Student: The surface this antibody Fv covers on the DUF6233 domain-containing protein of Streptomyces niveus takes in a helix and its neighboring loops and strands.

The target sequence is: MPRDPRIRLEQLRFLYNIQLHHLRQTEHWIRVAEERVAEADSLKPPPPPQWGYSHARGDKPPTVHTWDCGMSGPKKPLTRDQALRALTVDQIPPCVYCTPDRDLGVLE

The starting design is: VH: EVQLVESGGGLVQPGRSLRLSCAASGFNLEDSTYHWARQVPGKGLEWVSGINFDDIWTEYADSVKGRFAMSRDNAKNSLYLEMNSLRTEDTALYYCAKRGRILPGGRQYIEEVWGQGTTVTVSS VL: DIQMTQSPSSLSASVGDRVTITCRASQSIKNYLSWYQQKPGKAPKLLINSTSNLQSGVPPWFSGSGSGTDFTLTISSLQPEDFATYYCQQSYMFPRTFGQGTKVEIK

The predicted pose of the binder on its target:
């Protein structure tokens, strides 16, 4: 390891910039791939929704369901990615009746 | 490094309007959920509003519902809080926060980033 | 709205002490409880998500426990950098709500 801490700091900053450049390239390729997937999907009839979001009602929390859930009441359609993000990033609880978290593989 | 910068705060009279902005820079936390929170100096935190990436939900604290409107511009990686009919009790330091996943990753990590805040003072 | 009540409102402690902060919800929030740390003049920092999941970069002497309505943040050996105000937040219902905070001060 270098003995001069300034040299080590400069090396780490250089490495950071290289990694940032590669991250930006990967973000671009993801965007291009997403556009190609969207274009391919636009040539197909839209699939029926598989997941749903019900808003909070009174003392009931906002909840993620399978689309077929008979216990949900009114719900917004969600894609698979939207349901996953709702359960993980958004901290929206899953329905205990239809257990979308199990079907989506987000159980720990 | 992801950074959030709030702006648009200031001194306004009760009943007036103000728009806060929050600009994100650095790494992109994709498909993020955004929140506004506020804090009266020397007091605790209050959640104000939140919005997810795809407009599945937009929610507000009861104290601001009907007066505040939250929005985002994904192309500019920015979000906004339009504050109408301001009251003296809306005086606070307003924070923007972003919660999302870091990509690419071996593990997908949830990260939450906060800005440094912008001060809103509502006084006669 | 779900009310979150923290105890104590403040405490004084020495480096190396074990510190326990409690948070009570007015109704069950299952495990949808987060802990935040805030130092003076700084934005809050998320420490613990979902009751017990330490976030990346959080020291191992932090831990969280509880379920339902009663939750605890434990600092097993207080370090100089841990003097701060701590907030719990529930994320089970909208609006999200914070506790009133617990200030941890140098004795």
């Amino acid at each position: 390891m270098p003995r001069d801490p300034r040299i080590r700091l400069e090396q780490l900053r250089f490495l950071y910039n290289i990694q940032l450049h590669h991250l930006r390239q990967t973000e671009h390729w993801i965007r291009v791939a997403e556009e190609r997937v969207a274009e391919a999907d636009s040539l197909k009839p839209p699939p029926p929704p598989q997941w749903g979001y019900s808003h909070a009602r009174g003392d009931k929390p906002p909840t993620v369901h399978t689309w077929d859930c008979g216990m949900s009441g009114p719900k917004k359609p969600l894609t698979r990615d939207q349901a996953l993000r709702a359960l993980t990033v958004d901290q929206i609880p899953p329905c205990v009746y239809c257990t979308p978290d199990r079907d989506l593989g987000v159980l720990e | 490094e992801v950074q959030l910068v709030e702006s648009g705060g200031g001194l306004v009279q009760p009943g007036r309007s103000l728009r806060l902005s929050c600009a994100a820079s650095g790494f992109n936390l994709e498909d993020s959920t955004y929140h506004w929170a506020r804090q009266v100096p020397g007091k605790g935190l209050e959640w104000v509003s939140g919005i997810n990436f795809d407009d599945i939900w937009t929610e507000y604290a009861d104290s601001v519902k009907g007066r505040f409107a939250m929005s985002r511009d994904n192309a500019k990686n920015s979000l906004y809080l339009e504050m109408n009919s301001l009251r003296t009790e809306d005086t606070a330091l307003y924070y923007c926060a972003k919660r999302g996943r870091i990509l690419p990753g071996g593990r997908q990590y949830i990260e939450e980033v906060w800005g440094q805040g912008t001060t809103v003072t509502v006084s006669s | 709205d779900i009310q979150m009540t923290q105890s104590p409102s403040s405490l004084s402690a020495s480096v190396g002490d074990r510190v326990t902060i409690t948070c009570r919800a007015s109704q069950s929030i299952k495990n949808y409880l987060s802990w935040y740390q805030q130092k003076p003049g700084k934005a809050p920092k998320l420490l613990i998500n979902s009751t017990s999941n330490l976030q990346s970069g959080v020291p191992p002497w932090f831990s969280g426990s509880g379920s339902g309505t009663d939750f605890t943040l434990t600092i097993s050996s207080l370090q100089p950098e841990d003097f701060a105000t701590y907030y719990c937040q529930q994320s089970y219902m909208f609006p999200r709500t914070f506790g009133q905070g617990t200030k941890v001060e140098i004795k």

Tutor: The structures and binding changes are all computed, with none measured at the bench. Numbering runs sequentially along each chain. Binder residues carry VH or VL, and unprefixed residues are the target's.

Student: The first trial is VL Y32G/S91R. The tyrosine rests against Q91 and P93, and the serine hydrogen-bonds to Q91. Would this hurt binding?

Tutor: Yes, it's predicted to hurt. Arginine keeps the bond to Q91, but glycine loses the ring's contacts, probably leaving that loop less covered.

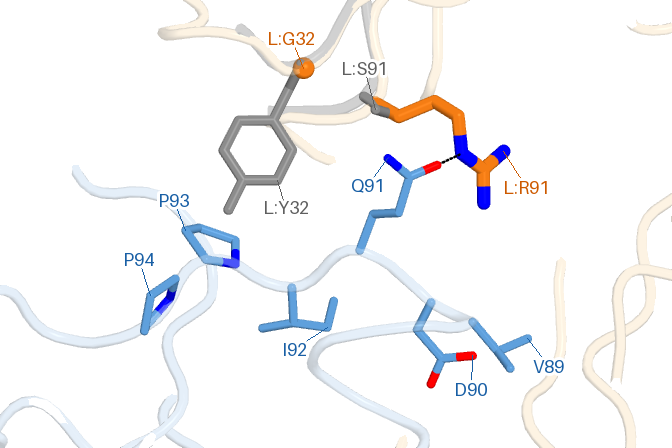
VL Y32G/S91R near Q91 and P93, with old side chains gray, new ones orange and target residues blue. These views use one predicted model apiece and draw its polar contacts as dashes; the text counts only contacts that most of the models share.

Student: In VH G100S/G106R/Q108R, the first glycine grazes V89 and the other two residues lack steady contacts. Would this bind any differently from the start?

Tutor: Yes, more strongly by prediction, so it becomes the working design. VH R106 lies against L107, VH R108 brushes E108, and VH S100 still grazes V89. Nearby, VH G105 pairs backbones with L107, and VH R101 forms a salt bridge with D81. Extending CDR-H3's reach toward the target's acidic end may explain the gain, though no replacement is isolated.

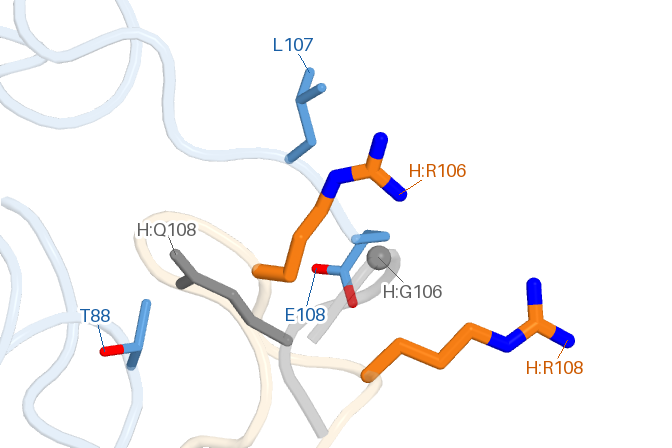
VH G106R/Q108R beside T88, L107 and E108.

Student: VH D31 now salt-bridges R85, while VL Y32 covers Q91 and P93. Where does VH D31E with VL Y32R stand?

Tutor: Level with the working design in predicted binding, so it isn't kept. Glutamate hardly reaches R85. Arginine covers both loop residues and bonds to the Q91 backbone, suggesting that a long side chain can stand in for the ring.

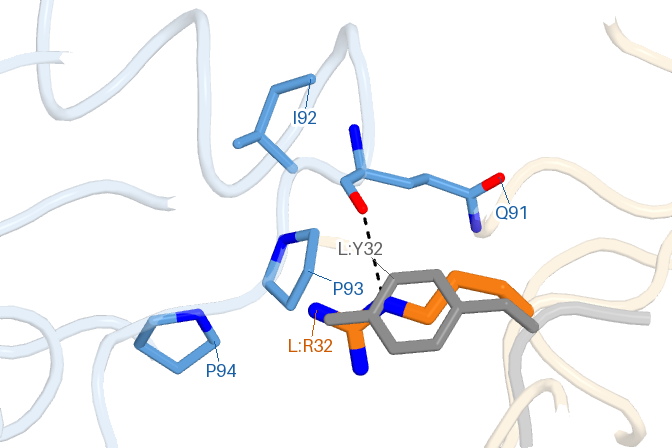
VL Y32R beside Q91 and P93.

Student: VH D31F/I56L with VL N49D alters that same aspartate, an isoleucine against Y53 and L78, and an asparagine bonded to Q91. Should I expect binding to change?

Tutor: Expect a change for the worse. Phenylalanine meets I30 and R85, and leucine keeps the strand contacts, but the aspartate's salt bridge and the asparagine's bond disappear, as does the bridge from VH R101 to D81. Nonpolar contact apparently doesn't repay those polar losses.

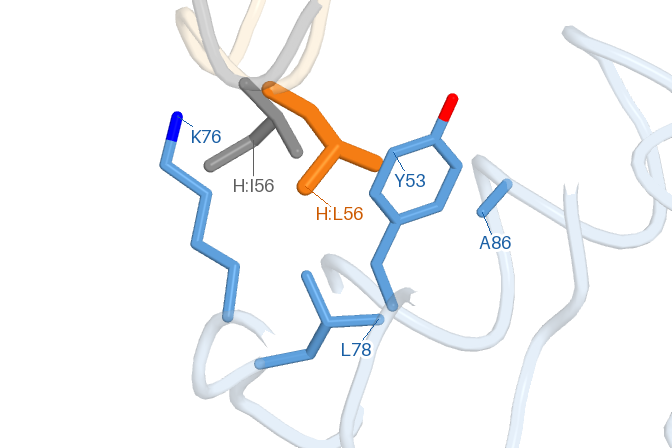
VH I56L among Y53, K76 and L78.

Student: VH I56 also bonds to K76 through the backbone, and VL Y92 leans on P61 and P93. Which way, if any, would VH I56R with VL Y92L move binding?

Tutor: Sharply downward, the prediction says. Leucine retains both prolines, whereas arginine bonds to Q82 and gives up Y53 and K76. VH W57 also loses its bond to D90. A charge seems poorly suited to this largely nonpolar patch.

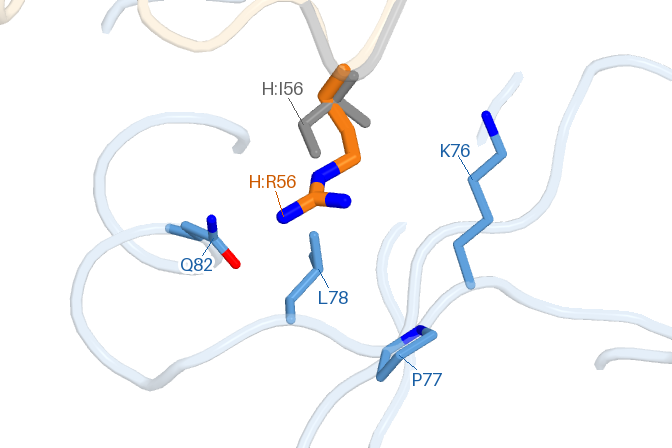
VH I56R near K76, L78 and Q82.

Student: VH D54 bonds to Q82 and salt-bridges R85, while VL S50 has no steady partner. Would VH D54G with VL S50Y hurt binding?

Tutor: No, it's actually predicted to help, and both are carried forward. The new residues make only glancing contacts, but the binder shifts: VH E30 pairs with R85, VH N52 bonds to D90, and VH F53 settles against Q82. Glycine may give CDR-H2 room to reseat, although the tyrosine could contribute.

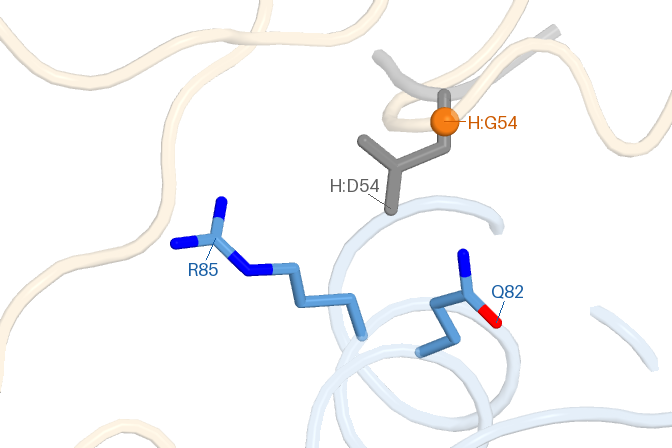
VH D54G beside Q82 and R85.

Student: VH G54 now skims Q82, and VH E59 skims H55. Would VH G54L/E59D bind any differently?

Tutor: Yes, more weakly, as modelled. Leucine presses on Q82, but VH E30 loses R85 and VH I56 loses L78, while the new aspartate has no steady contact. That fits the idea that bulk at VH position 54 displaces its neighbors.

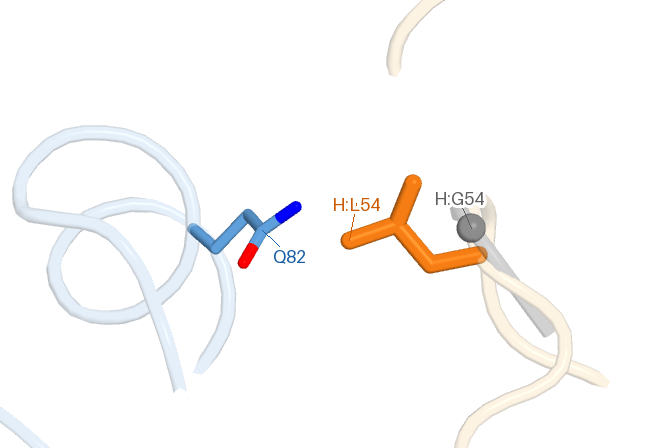
VH G54L next to Q82.

Student: VH F53 lies across Q82 and R85, and VL R96 bonds to the D90 backbone. Where does VH F53D with VL R96H stand?

Tutor: Behind the working design, by prediction. Aspartate scarcely meets R85 despite their opposite charges, and histidine loses D90. Both are probably too short to preserve the old contacts.

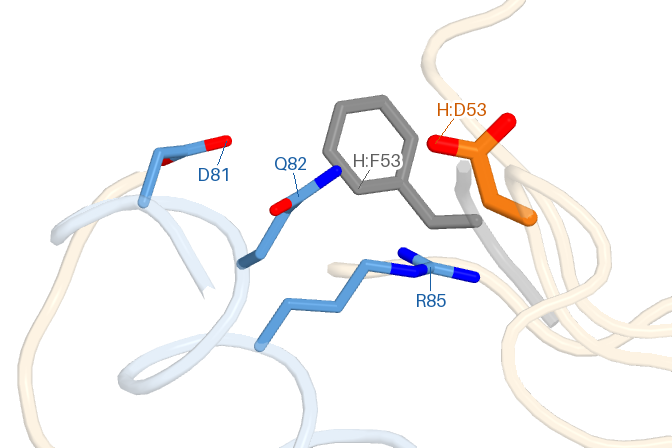
VH F53D near D81, Q82 and R85.

Student: VH D55 just reaches K76, and VL S91 sits against Q91. Should I expect VH D55R with VL S91T to leave binding intact or change it?

Tutor: Expect it intact, with the working design staying as it is. Both contacts persist. Threonine is a modest change, and the charge reversal is perhaps too peripheral to matter.

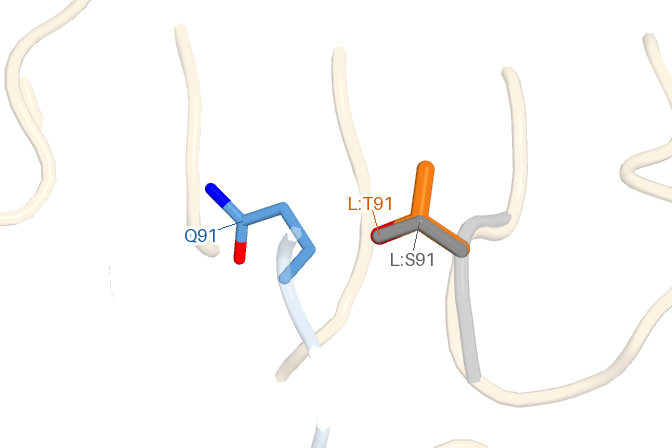
VL S91T beside Q91.

Student: VH I56Y/R99L replaces the isoleucine on Y53 and L78 and an arginine bonded to the V89 backbone. In what direction, if any, would binding move?

Tutor: Predicted binding stays put, and neither is kept. Tyrosine preserves the strand contacts and adds Q82, while leucine only grazes V89. Either both are tolerated or a gain offsets a loss.

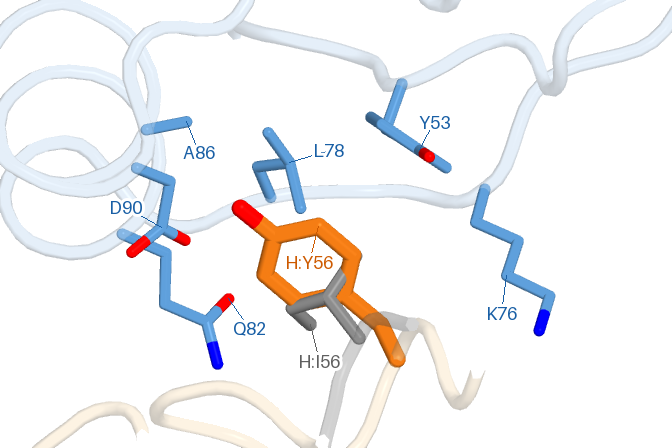
VH I56Y among Y53, L78 and Q82.

Student: VH D31N/R99G changes that arginine too, plus the aspartate that now has a backbone hydrogen bond with R85. Would it hurt binding?

Tutor: Yes, it's predicted to hurt badly. Asparagine bonds to R85, but glycine loses V89, the binder shifts, and salt bridges to D81 and R85 break. Since leucine is tolerated at VH position 99, glycine may make the base of CDR-H3 too flexible.

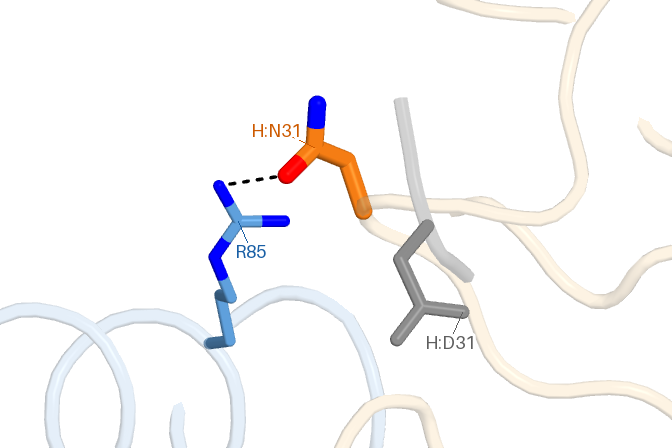
VH D31N beside R85.

Student: VH G105 lightly touches L84 and T88, and VL N53 has no steady contact. Would VH G105K with VL N53F bind any differently?

Tutor: Yes, more strongly in the prediction, and both join the working design. Lysine bonds to the L104 backbone and pairs its own backbone with L107, despite approaching the positive R80. Phenylalanine rests on E108, and VH R107 gains a salt bridge to D101. Together they appear to secure the target's C-terminal tail.

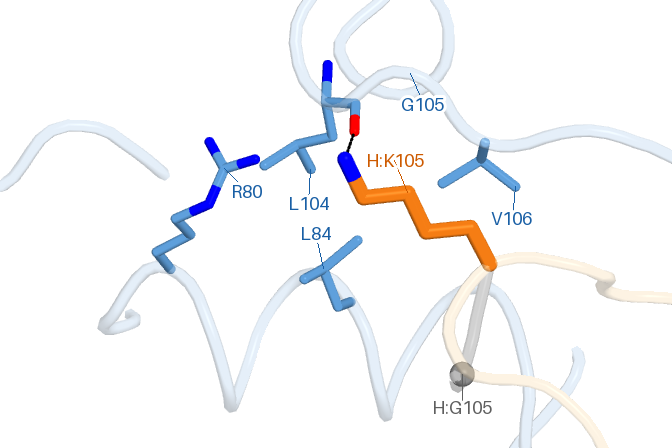
VH G105K near R80, L84 and L104.

Student: VH Y109 grazes E108, VH I110 lies against Q91, and VL F53 has that E108 contact. Where does VH Y109H/I110N with VL F53Y stand?

Tutor: Far behind in predicted binding. None of the new residues holds a steady contact, and VH R101 loses D81 and R85. More polar side chains may undo the packing around CDR-H3, but the blame can't be divided.

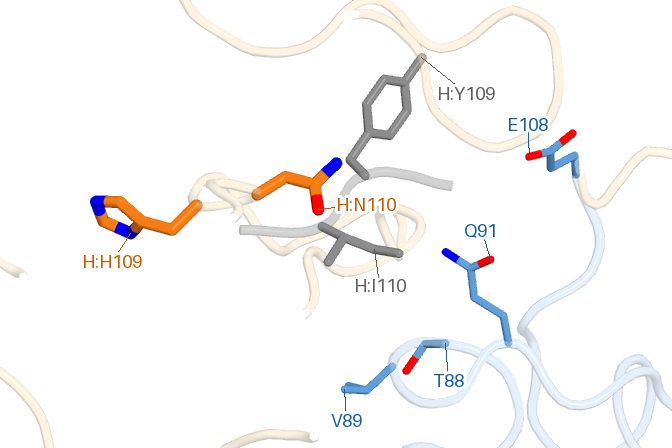
VH Y109H/I110N near V89, Q91 and E108.

Student: VH R106 leans on L107, and VH R108 salt-bridges E108. Should I expect VH R106G/R108L to change binding?

Tutor: Yes, for the worse, as computed. Both contacts vanish, along with the bonds from VH K105 to the tail. The arginines likely supply reach and complementary charge that glycine and leucine lack.

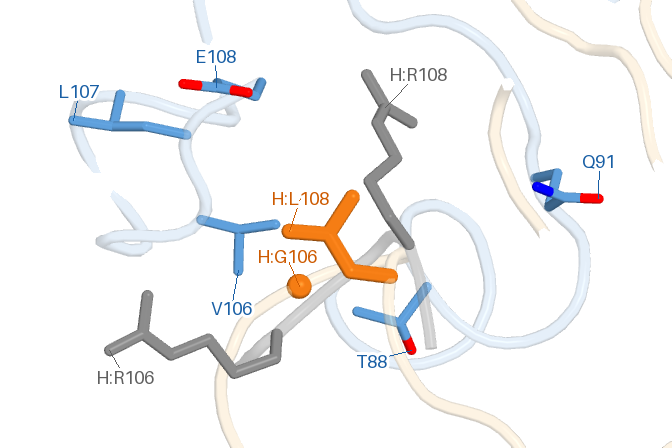
VH R106G/R108L beside L107 and E108.

Student: VH F53Y with VL R96K revisits the ring on Q82 and R85 and the arginine bonded to D90. Which way, if any, would binding move?

Tutor: Neither way, by prediction, so the working design stands. Tyrosine keeps the ring's contacts and adds a hydrogen bond to D81, while lysine hardly reaches D90. The two effects may cancel.

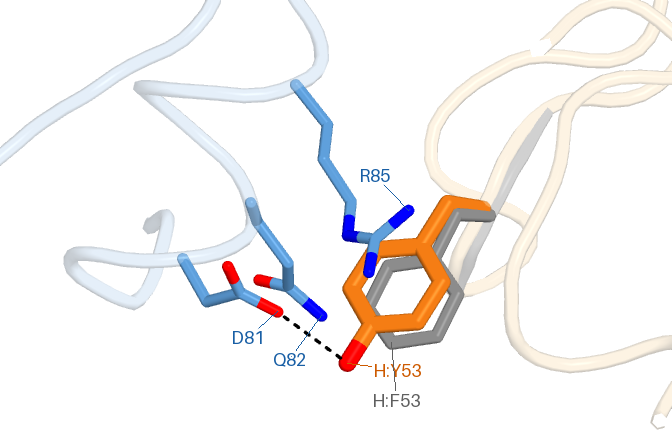
VH F53Y beside D81, Q82 and R85.

Student: VH R101 bridges to D81 and lies along R85, T88 and V89, while VH R107 bridges to D101 and E108. Would VH R101K/R107E hurt binding?

Tutor: Yes, it's predicted to. Lysine only brushes T88 and V89, glutamate retains T88 and V106, and all three salt bridges go. Glutamate presumably suits the acidic neighbors poorly, and lysine lacks arginine's broad hydrogen-bonding tip.

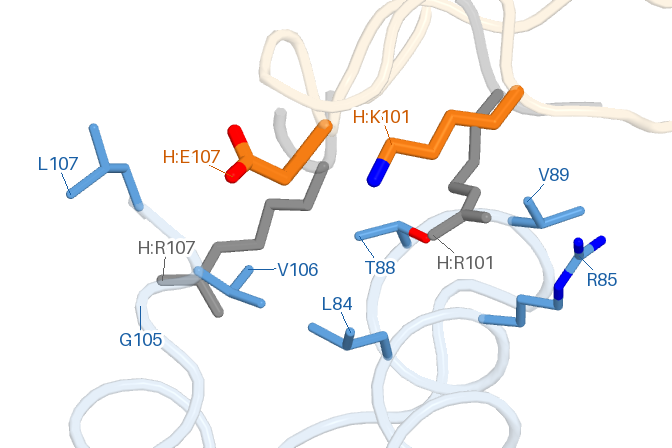
VH R101K/R107E near R85, T88, V89 and V106.

Student: VH N52 bonds to D90, VH S100 grazes V89, and VH R107 holds the tail. Would VH N52Y/S100P/R107N bind any differently?

Tutor: Yes, far more weakly, by prediction. The binder can't be placed reliably, so contacts can't explain it. Crowding near D90, a constrained loop and lost charge are only possibilities.

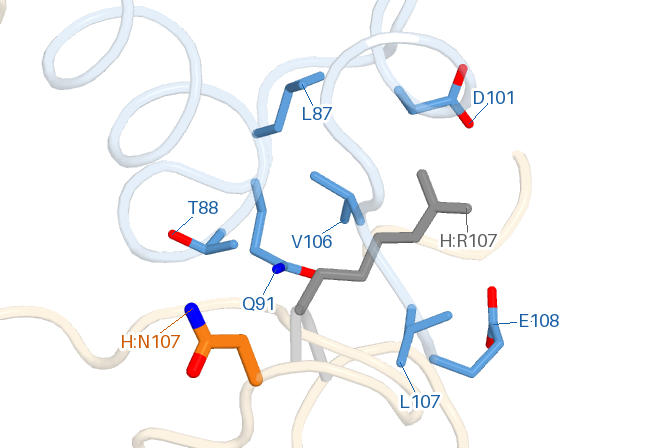
VH R107N overlaid on the working design's pose, near D101, L107 and E108.

Student: VL Y32 still covers Q91 and P93, and VL N49 bonds to Q91. Where does VL Y32D/N49S stand?

Tutor: Far behind the working design, as modelled. Aspartate scarcely reaches Q91, serine loses it, and VH R107 loses both salt bridges. Shortening the side chains around Q91 may loosen the hold on the tail as well.

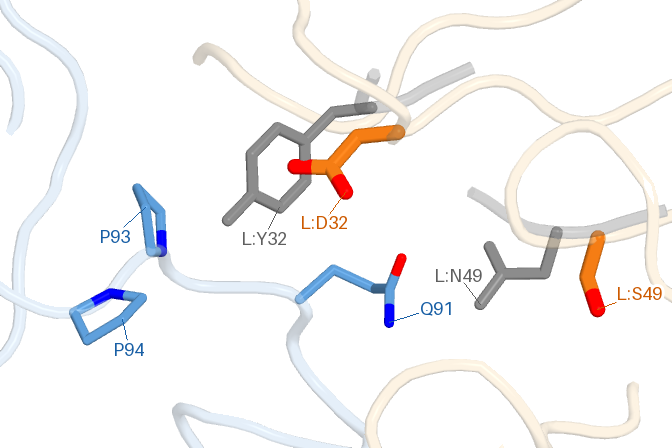
VL Y32D/N49S near Q91 and P93.

Student: Which design is best overall?

Tutor: The one carrying VH D54G/G100S/G105K/G106R/Q108R and VL S50Y/N53F. It is predicted to bind far better than the start, with a confidently modelled interface.

Its sequence is: VH: EVQLVESGGGLVQPGRSLRLSCAASGFNLEDSTYHWARQVPGKGLEWVSGINFGDIWTEYADSVKGRFAMSRDNAKNSLYLEMNSLRTEDTALYYCAKRSRILPKRRRYIEEVWGQGTTVTVSS VL: DIQMTQSPSSLSASVGDRVTITCRASQSIKNYLSWYQQKPGKAPKLLINYTSFLQSGVPPWFSGSGSGTDFTLTISSLQPEDFATYYCQQSYMFPRTFGQGTKVEIK

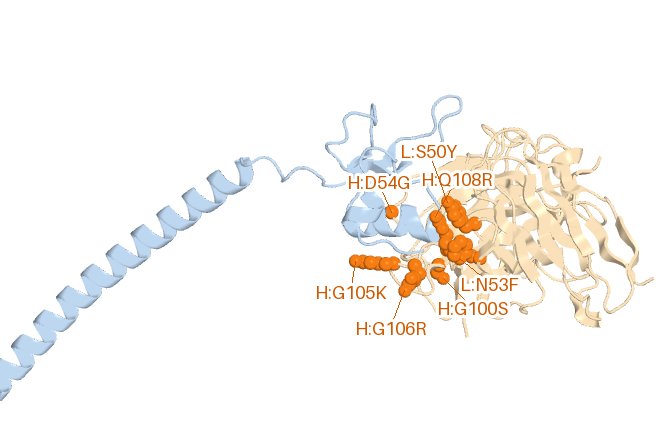
The final complex, with the target pale blue, the binder pale orange and side chains that differ from the start as orange spheres.

Student: What does this target want from a binder?

Tutor: The predictions favor a basic CDR-H3, with VH R101 reaching D81 and VH K105, VH R106, VH R107 and VH R108 engaging the stretch from D101 to E108 through salt bridges, packing and backbone bonds. They favor hydrogen bonds to D90 from VH T33, VH N52 and VH W57, and a Q91 enclosed by VH I110, VL N49 and a large side chain at VL position 32.

Elsewhere they lean toward aromatic rings at position 53 of both VH and VL, glycine at VH position 54, and isoleucine or tyrosine at VH position 56. They disfavor charge against Y53 and L78, short side chains around Q91, removal of the tail-facing arginines, and glycine at VH position 99. Because the replacements come in groups, each single-position preference remains an inference.